User: An isoleucine sits beside a leucine in a loop of my target, a DUF5329 domain-containing protein from Alteromonadales. How does a minibinder meet that site?

Target: MKHRLWILVSALFALSPLAYGSEIDKETKQEIQHLLDYVGESGCKYERNGDFHQGEEAVEHIQKKYDYFVDDIETTEDFIAKSATQSLISKKKYMIHCPQQDAVPSGDWLLEELDRYREQQSSQTQ

Starting binder: QTEEEREEEIKLFVAELKDLENSAEVFRNPEYRELLKKFVKRVLKYGDADQKKVAERLKKKVEEYDAQ

Predicted complex (target, then binder):
């Protein structure tokens, strides 16, 4: 086979539009949305820098950080680390305060819920 | 960095500054005050009038703690 013919064919396939992108896949988007819903609906308070937030207010701040970092987020774990774990400026960890429970780091709290969600999804799709 | 990307960055920085504006713990820590100065400087350079007002409040408070 002639070498020139093969090079031209390979070059056309090398221009595939899926070669580069930071687009978050559908499963990851569903996981992120679940975690946002969980924050907004949990009845727990989200502590940032000594102030308490809950419901829509807590979700709005996380959403702003997500929108800013979206190009650097590939996994749900990236979303948690970049958007929901600590103050951008002070580096203080965010804390979750649920009724009659000790406060826990928000990152750990969200990772635990993510594991629960994934386990539930796996049992439903088998 | 595009102008749109810079506008989103400044919006986030302003939200972060407001979020810690009343945290005495943050202002008592000199290392956090130095970080605050970096964010304040960028908002003062690129922010709109209302965004700059937020940064000026934080700047004044940082200077007050630095003087103690």
């Amino acid at each position: 086979m002639k070498h020139r013919l093969w090079i031209l064919v390979s070059a056309l396939f090398a221009l595939s539009p899926l070669a580069y992108g930071s687009e978050i896949d559908k499963e990851t988007k569903q996981e992120i949305q679940h975690l946002l819903d969980y924050v907004g609906e949990s009845g727990c308070k989200y502590e940032r820098n000594g102030d308490f937030h809950q419901g829509e207010e807590a979700v709005e701040h996380i959403q702003k950080k997500y929108d800013y970092f979206v190009d650097d987020i590939e996994t749900t774990e990236d979303f948690i680390a970049k958007s929901a774990t600590q103050s951008l400026i002070s580096k203080k960890k965010y804390m979750i305060h649920c009724p009659q429970q000790d406060a826990v780091p928000s990152g750990d709290w969200l990772l635990e819920e993510l594991d629960r969600y994934r386990e539930q999804q796996s049992s439903q799709t088998q | 960095q595009t102008e749109e990307e810079r506008e989103e960055e400044i919006k986030l920085f302003v939200a972060e500054l407001k979020d810690l504006e009343n945290s005495a713990e943050v202002f008592r820590n000199p290392e956090y005050r130095e970080l605050l100065k970096k964010f304040v400087k960028r908002v003062l350079k690129y922010g709109d009038a209302d965004q700059k007002k937020v940064a000026e409040r934080l700047k004044k408070k940082v200077e007050e703690y630095d003087a103690q």

Expert: Its first and third helices lie against that pair, target L88 and I89, and the first also reaches target R48, H61 and Y68. All structures and binding changes here are computed predictions, not observations.

User: Take the start as the working design. Binder E16 hydrogen-bonds to target H61 and the L88 backbone, while binder E25 pairs with target K92. What do E16D and E25R do?

Expert: Predicted binding is far weaker, with no reliable pose. Aspartate may fall short and arginine may repel K92, but their effects cannot be separated.

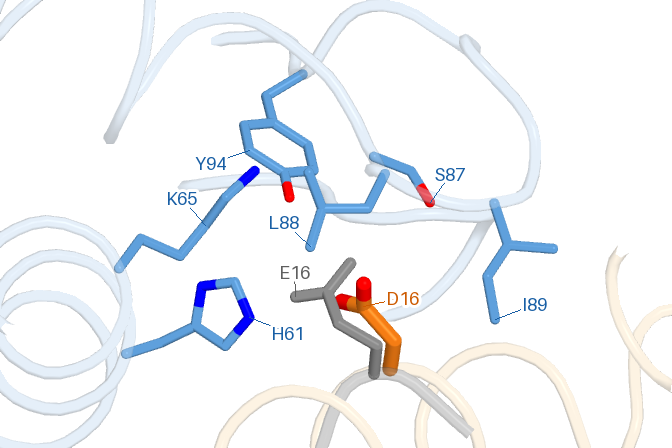
E16D near target H61 and L88, with the old side chain gray, the new orange and target residues blue. These views use one predicted model apiece and draw its polar contacts as dashes; the text goes by what most predictions agree on, which may be fewer bonds.

User: Binder V26 grazes target N49 and S90. What about V26Q?

Expert: Predicted binding is about the same. Glutamine rests on S90 and binder E16 gains a hydrogen bond to target S87, to no evident benefit, so V26 stays.

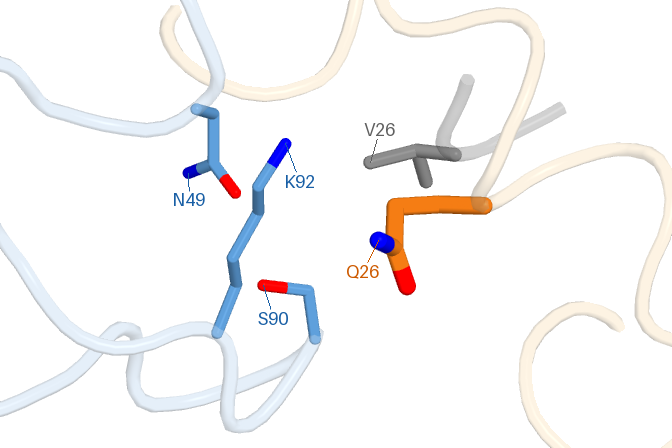
V26Q beside target N49, S90 and K92.

User: Binder D19 forms a salt bridge with target R48. And D19E?

Expert: The design is less likely to bind, by the model, and its placement is uncertain. The charge is unchanged, so the extra length probably fits poorly.

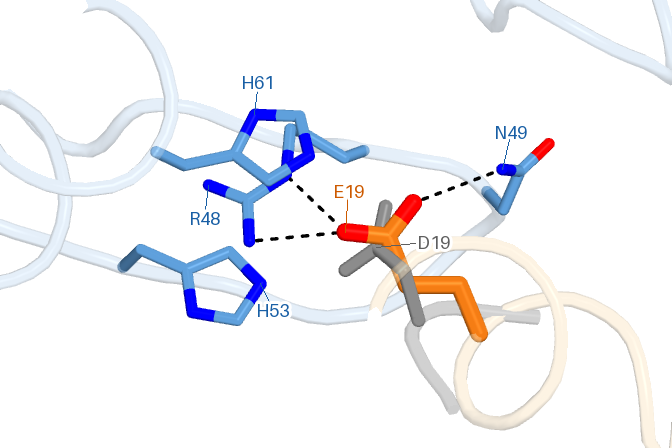
D19E near target R48, N49 and H61.

User: Binder L12 nestles among target K65, Y68 and L88, and binder Y32 hydrogen-bonds to the target's S90 backbone. How do L12R and Y32H fare?

Expert: Predicted binding is much weaker, and no dependable pose emerges. Arginine may be ill suited to a greasy patch beside a lysine, though either mutation could be responsible.

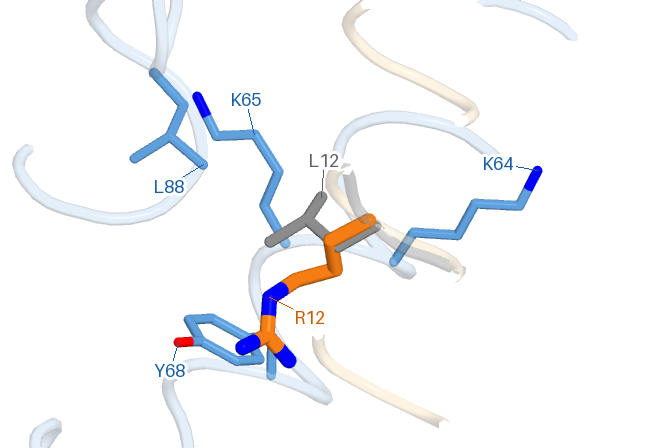
L12R laid onto the earlier pose, with target K65, Y68 and L88.

User: Binder L36 leans on target I89. What about L36I?

Expert: Predicted binding is stronger, and L36I enters the working design. The isoleucine only brushes I89, so contacts do not explain the gain.

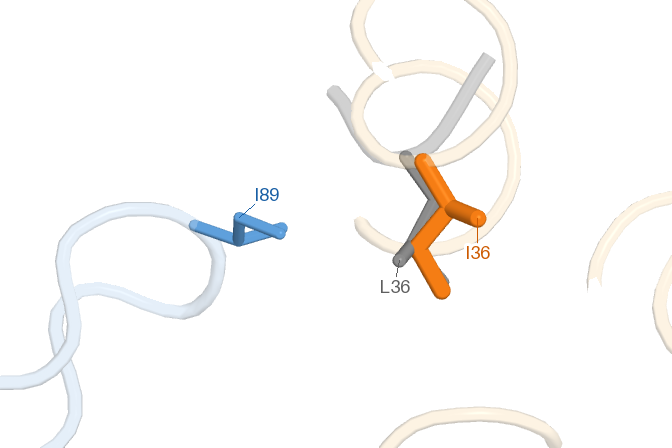
L36I beside target I89.

User: Binder E16 now also pairs with target K65, and binder F39 covers target L88 and I89. What follows from E16N with F39Y?

Expert: By the model, this design is far less likely to bind, and it has no trustworthy pose. Asparagine gives up charge and reach, while tyrosine brings a hydroxyl to a nonpolar contact; either might hurt.

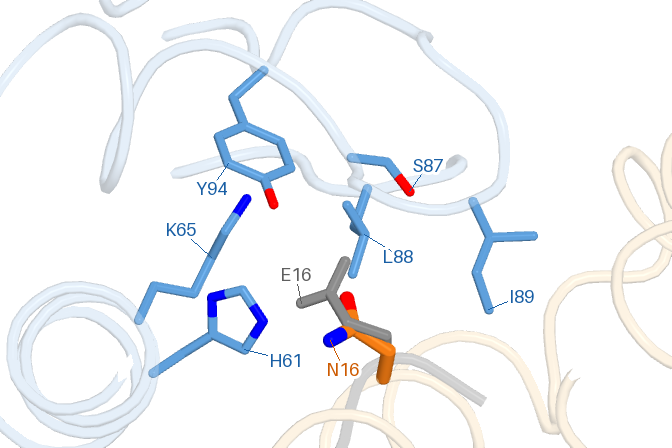
E16N near target H61, K65 and L88.

User: What if E25A replaces the binder glutamate paired with target K92?

Expert: Predicted binding weakens. Alanine makes no lasting contact, and binder E16 loses its salt bridge to target K65. The missing polar interactions are the likely cost.

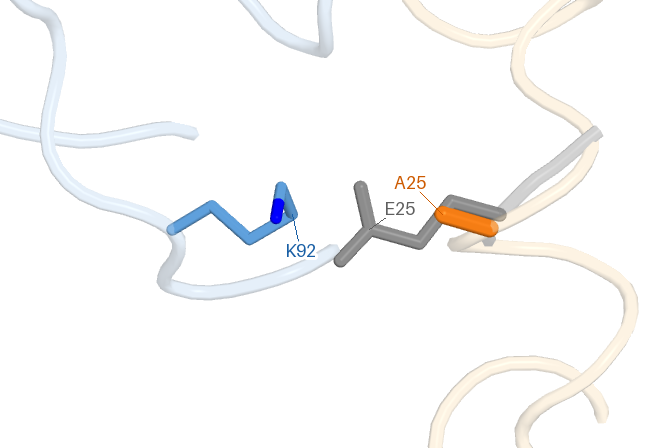
E25A beside target K92.

User: Binder L20 touches target N49 and I89. And L20V?

Expert: The model makes it more likely to bind, so the working design takes L20V. Valine keeps the I89 contact and binder I36 settles against I89 too, although binder F13, L17 and S23 lose packing. A smaller side chain may let the helices seat differently.

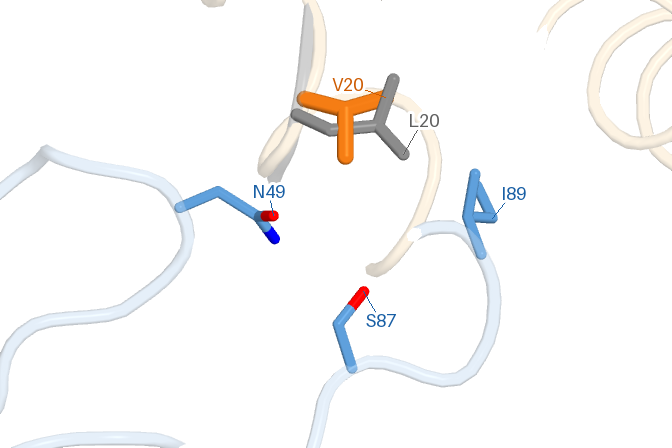
L20V near target N49, S87 and I89.

User: What does E16M do, given that glutamate's bonds to target H61, K65 and the L88 backbone?

Expert: Predicted binding is far weaker, with no convincing placement. Methionine has comparable length but no carboxylate, suggesting that the polar bonds matter.

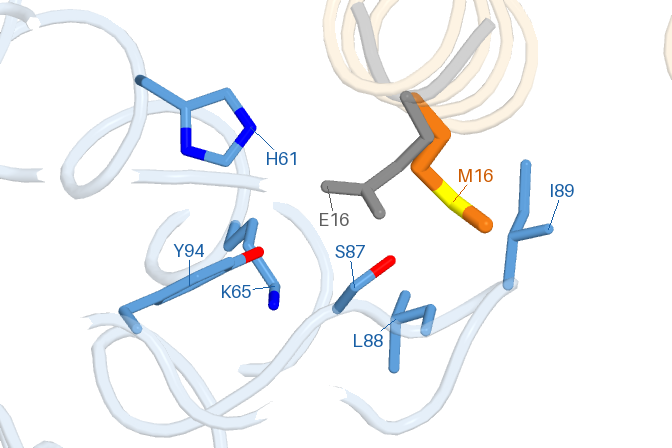
E16M near target H61, K65 and L88.

User: Binder D19 pairs with target R48, and binder Y32 bonds to the target's S90 backbone. How about D19Q with Y32L?

Expert: This pair is much less likely to bind, by the model. Glutamine hydrogen-bonds to target N49 and H61 but cannot form the salt bridge, leucine only skims target I89 and S90, and binder E16 loses its bridge to target K65. The losses apparently outweigh the new bonds.

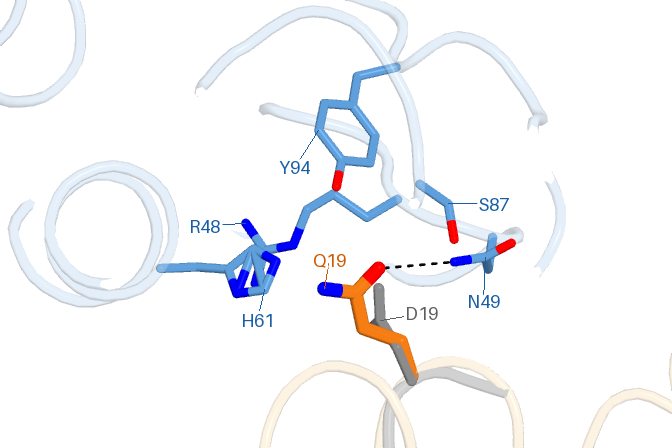
D19Q near target R48, N49 and H61, with the old binder laid onto the new pose.

User: Binder E8 lies against target D67, another acid. What about E8A?

Expert: Predicted binding strengthens, and E8A is carried forward. Alanine still touches D67, while binder L12, F13 and F39 gain contacts with target K64, Y68 and L88, respectively. Relief of charge repulsion is the likely reason.

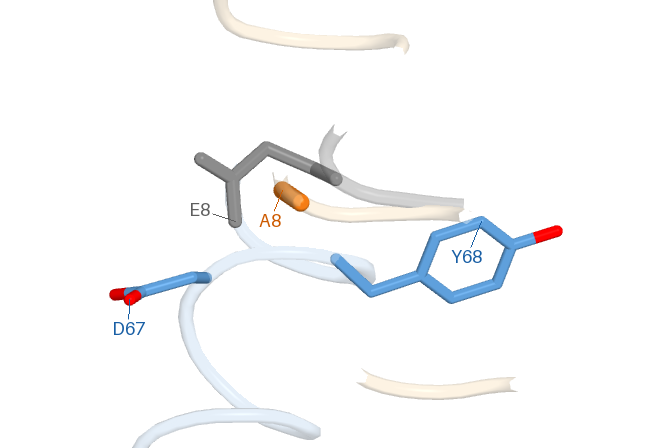
E8A beside target D67 and Y68.

User: Binder L17 scarcely reaches target I89, while binder F39 contacts target L88 and I89. What of L17V with F39I?

Expert: There is little change in predicted binding, and neither is kept. V17 remains marginal and I39 holds only I89. Binder F13 shifts from target Y68 to L88 as binder L12 leaves L88, and binder V20 gains target N49, so the changes may balance.

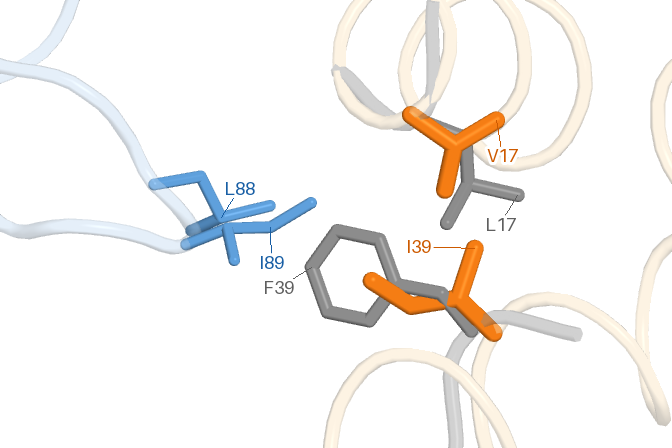
F39I and L17V beside target L88 and I89.

User: Binder A8 touches target D67, and binder Y32 still bonds to the target's S90 backbone. What do A8I and Y32N give?

Expert: Stronger predicted binding, and both join the working design. Isoleucine reaches target Y68 as well as D67, whereas asparagine hardly meets target I89 and S90. The added packing may explain the gain, though neither mutation is tested alone. The S90 hydrogen bond appears dispensable here.

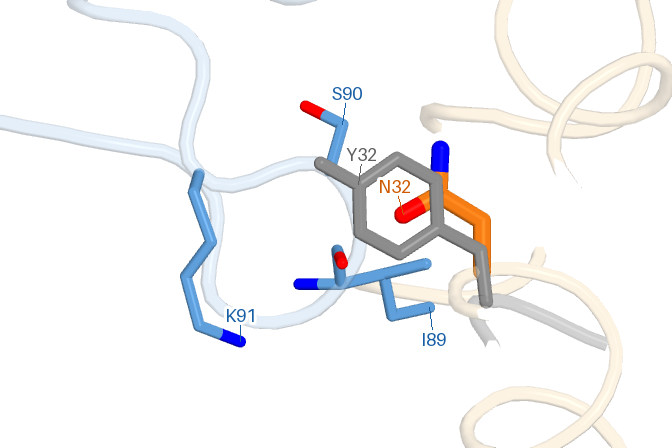
Y32N near target I89, S90 and K91.

User: In this background, binder E16 bonds to target H61 and the L88 backbone. How does E16M fare now?

Expert: Predicted binding is weaker. Methionine lies against target L88 and I89 without either hydrogen bond, and binder F39 loses L88. Packing alone seems a poor substitute.

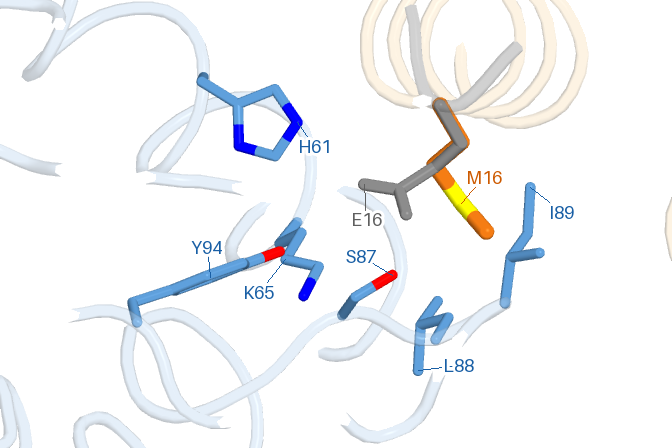
E16M near target H61, L88 and I89.

User: Binder S23 just brushes target N49, and binder V43 has no consistent target contact. What about S23D with V43I?

Expert: The design is about as likely to bind, by the model, and is not adopted. D23 forms a salt bridge with target K92, while I43 stays off the interface. Binder E25 already pairs with that lysine, so another acid may add little.

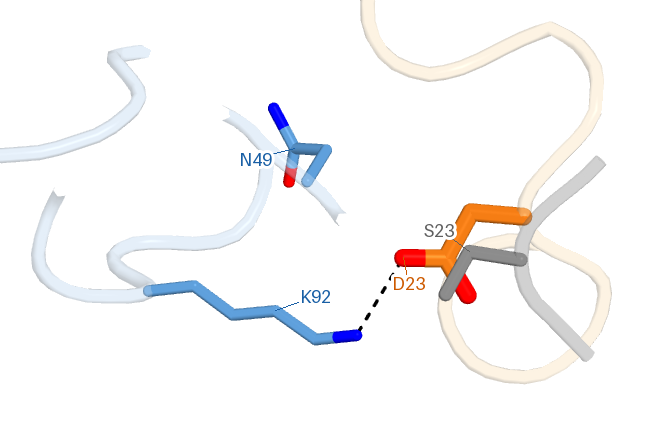
S23D beside target N49 and K92.

User: And S23A with E25S, at that light contact with target N49 and that bridge to target K92?

Expert: Predicted binding holds roughly level, so the working design stands. A23 grazes N49, S25 hydrogen-bonds to K92, and binder V26 gains contact with target S90. Serine may preserve enough of the polar link that alanine lost at position 25.

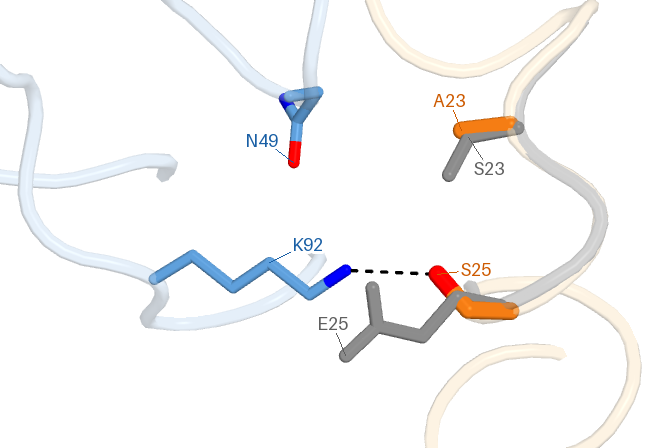
E25S and S23A near target N49 and K92.

User: Binder L35 rests on target I89. What does L35I do?

Expert: It leaves predicted binding essentially unchanged and is not kept. Isoleucine also contacts I89, so either shape seems to serve.

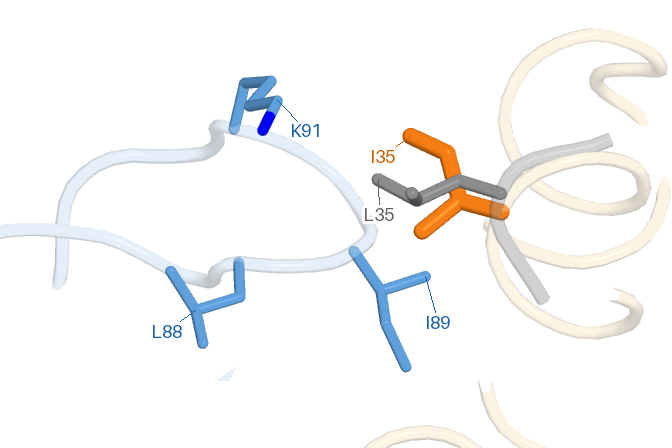
L35I near target L88, I89 and K91.

User: Binder V20 sits against target N49 and I89, with binder S23 at the edge of N49. How about V20Y and S23T?

Expert: The model rates this less likely to bind. Tyrosine adds contact with target S87 and hydrogen bonds to the L88 and I89 backbone, while threonine stays peripheral. Binder N32 gains packing against I89, but binder E16 loses it. The bulky ring may disturb the fit, though its effect is not isolated.

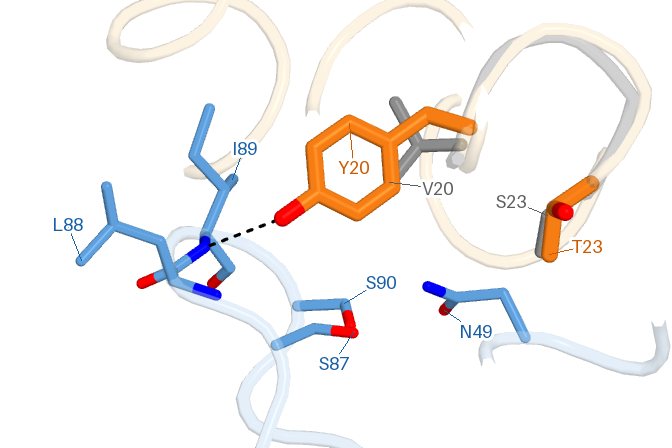
V20Y and S23T near target N49, S87 and I89, with the old binder laid onto the new pose.

User: Binder L12 contacts target K64, K65, Y68 and L88, and binder D19 pairs with target R48. What about L12Y with D19Y?

Expert: Predicted binding is far weaker. Y12 trades target K64 for F69, and Y19 hydrogen-bonds to R48 and touches target H61. The salt bridge disappears, and binder E16 swaps its H61 bond for one to target S87. Two large rings plausibly disrupt this polar network.

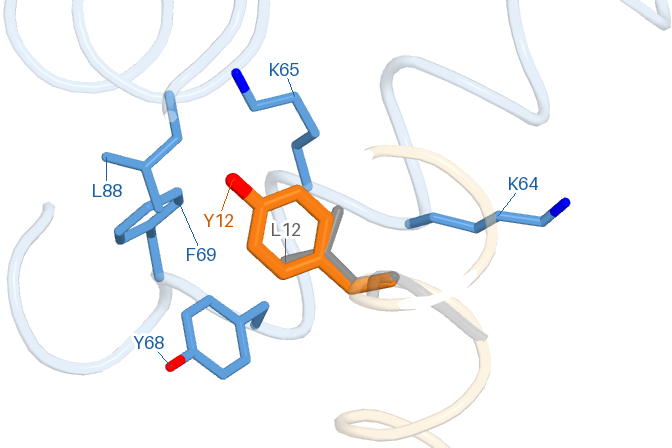
L12Y near target K65, Y68 and F69, with the old binder laid onto the new pose.

User: Which design comes out best overall?

Expert: The one carrying E8I, L20V, Y32N and L36I. Its predicted binding is far stronger than the start's, and its interface is modelled with confidence.

Final binder: QTEEEREIEIKLFVAELKDVENSAEVFRNPENRELIKKFVKRVLKYGDADQKKVAERLKKKVEEYDAQ

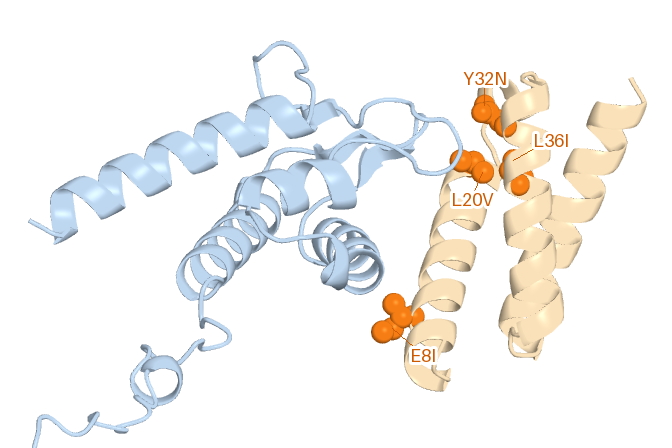
The final complex, with the target pale blue, the binder pale orange and side chains that differ from the start as orange spheres.

User: What does this target want from a binder?

Expert: The predictions favor nonpolar cover for the target's L88 and I89, supplied by binder L12, V20, L35, I36 and F39. Valine outranks leucine at position 20, as isoleucine does at 36. Binder position 8 does better uncharged beside target D67, and isoleucine there joins binder E9, L12 and F13 against target Y68.

They also favor glutamate at binder position 16 for target H61 and the L88 backbone, aspartate at 19 for target R48, and a polar partner at 25 for target K92. They argue against replacing E16, lengthening D19 or putting alanine at 25. Large side chains at binder positions 12 and 20 also look unfavorable, though that evidence comes mainly from paired mutations.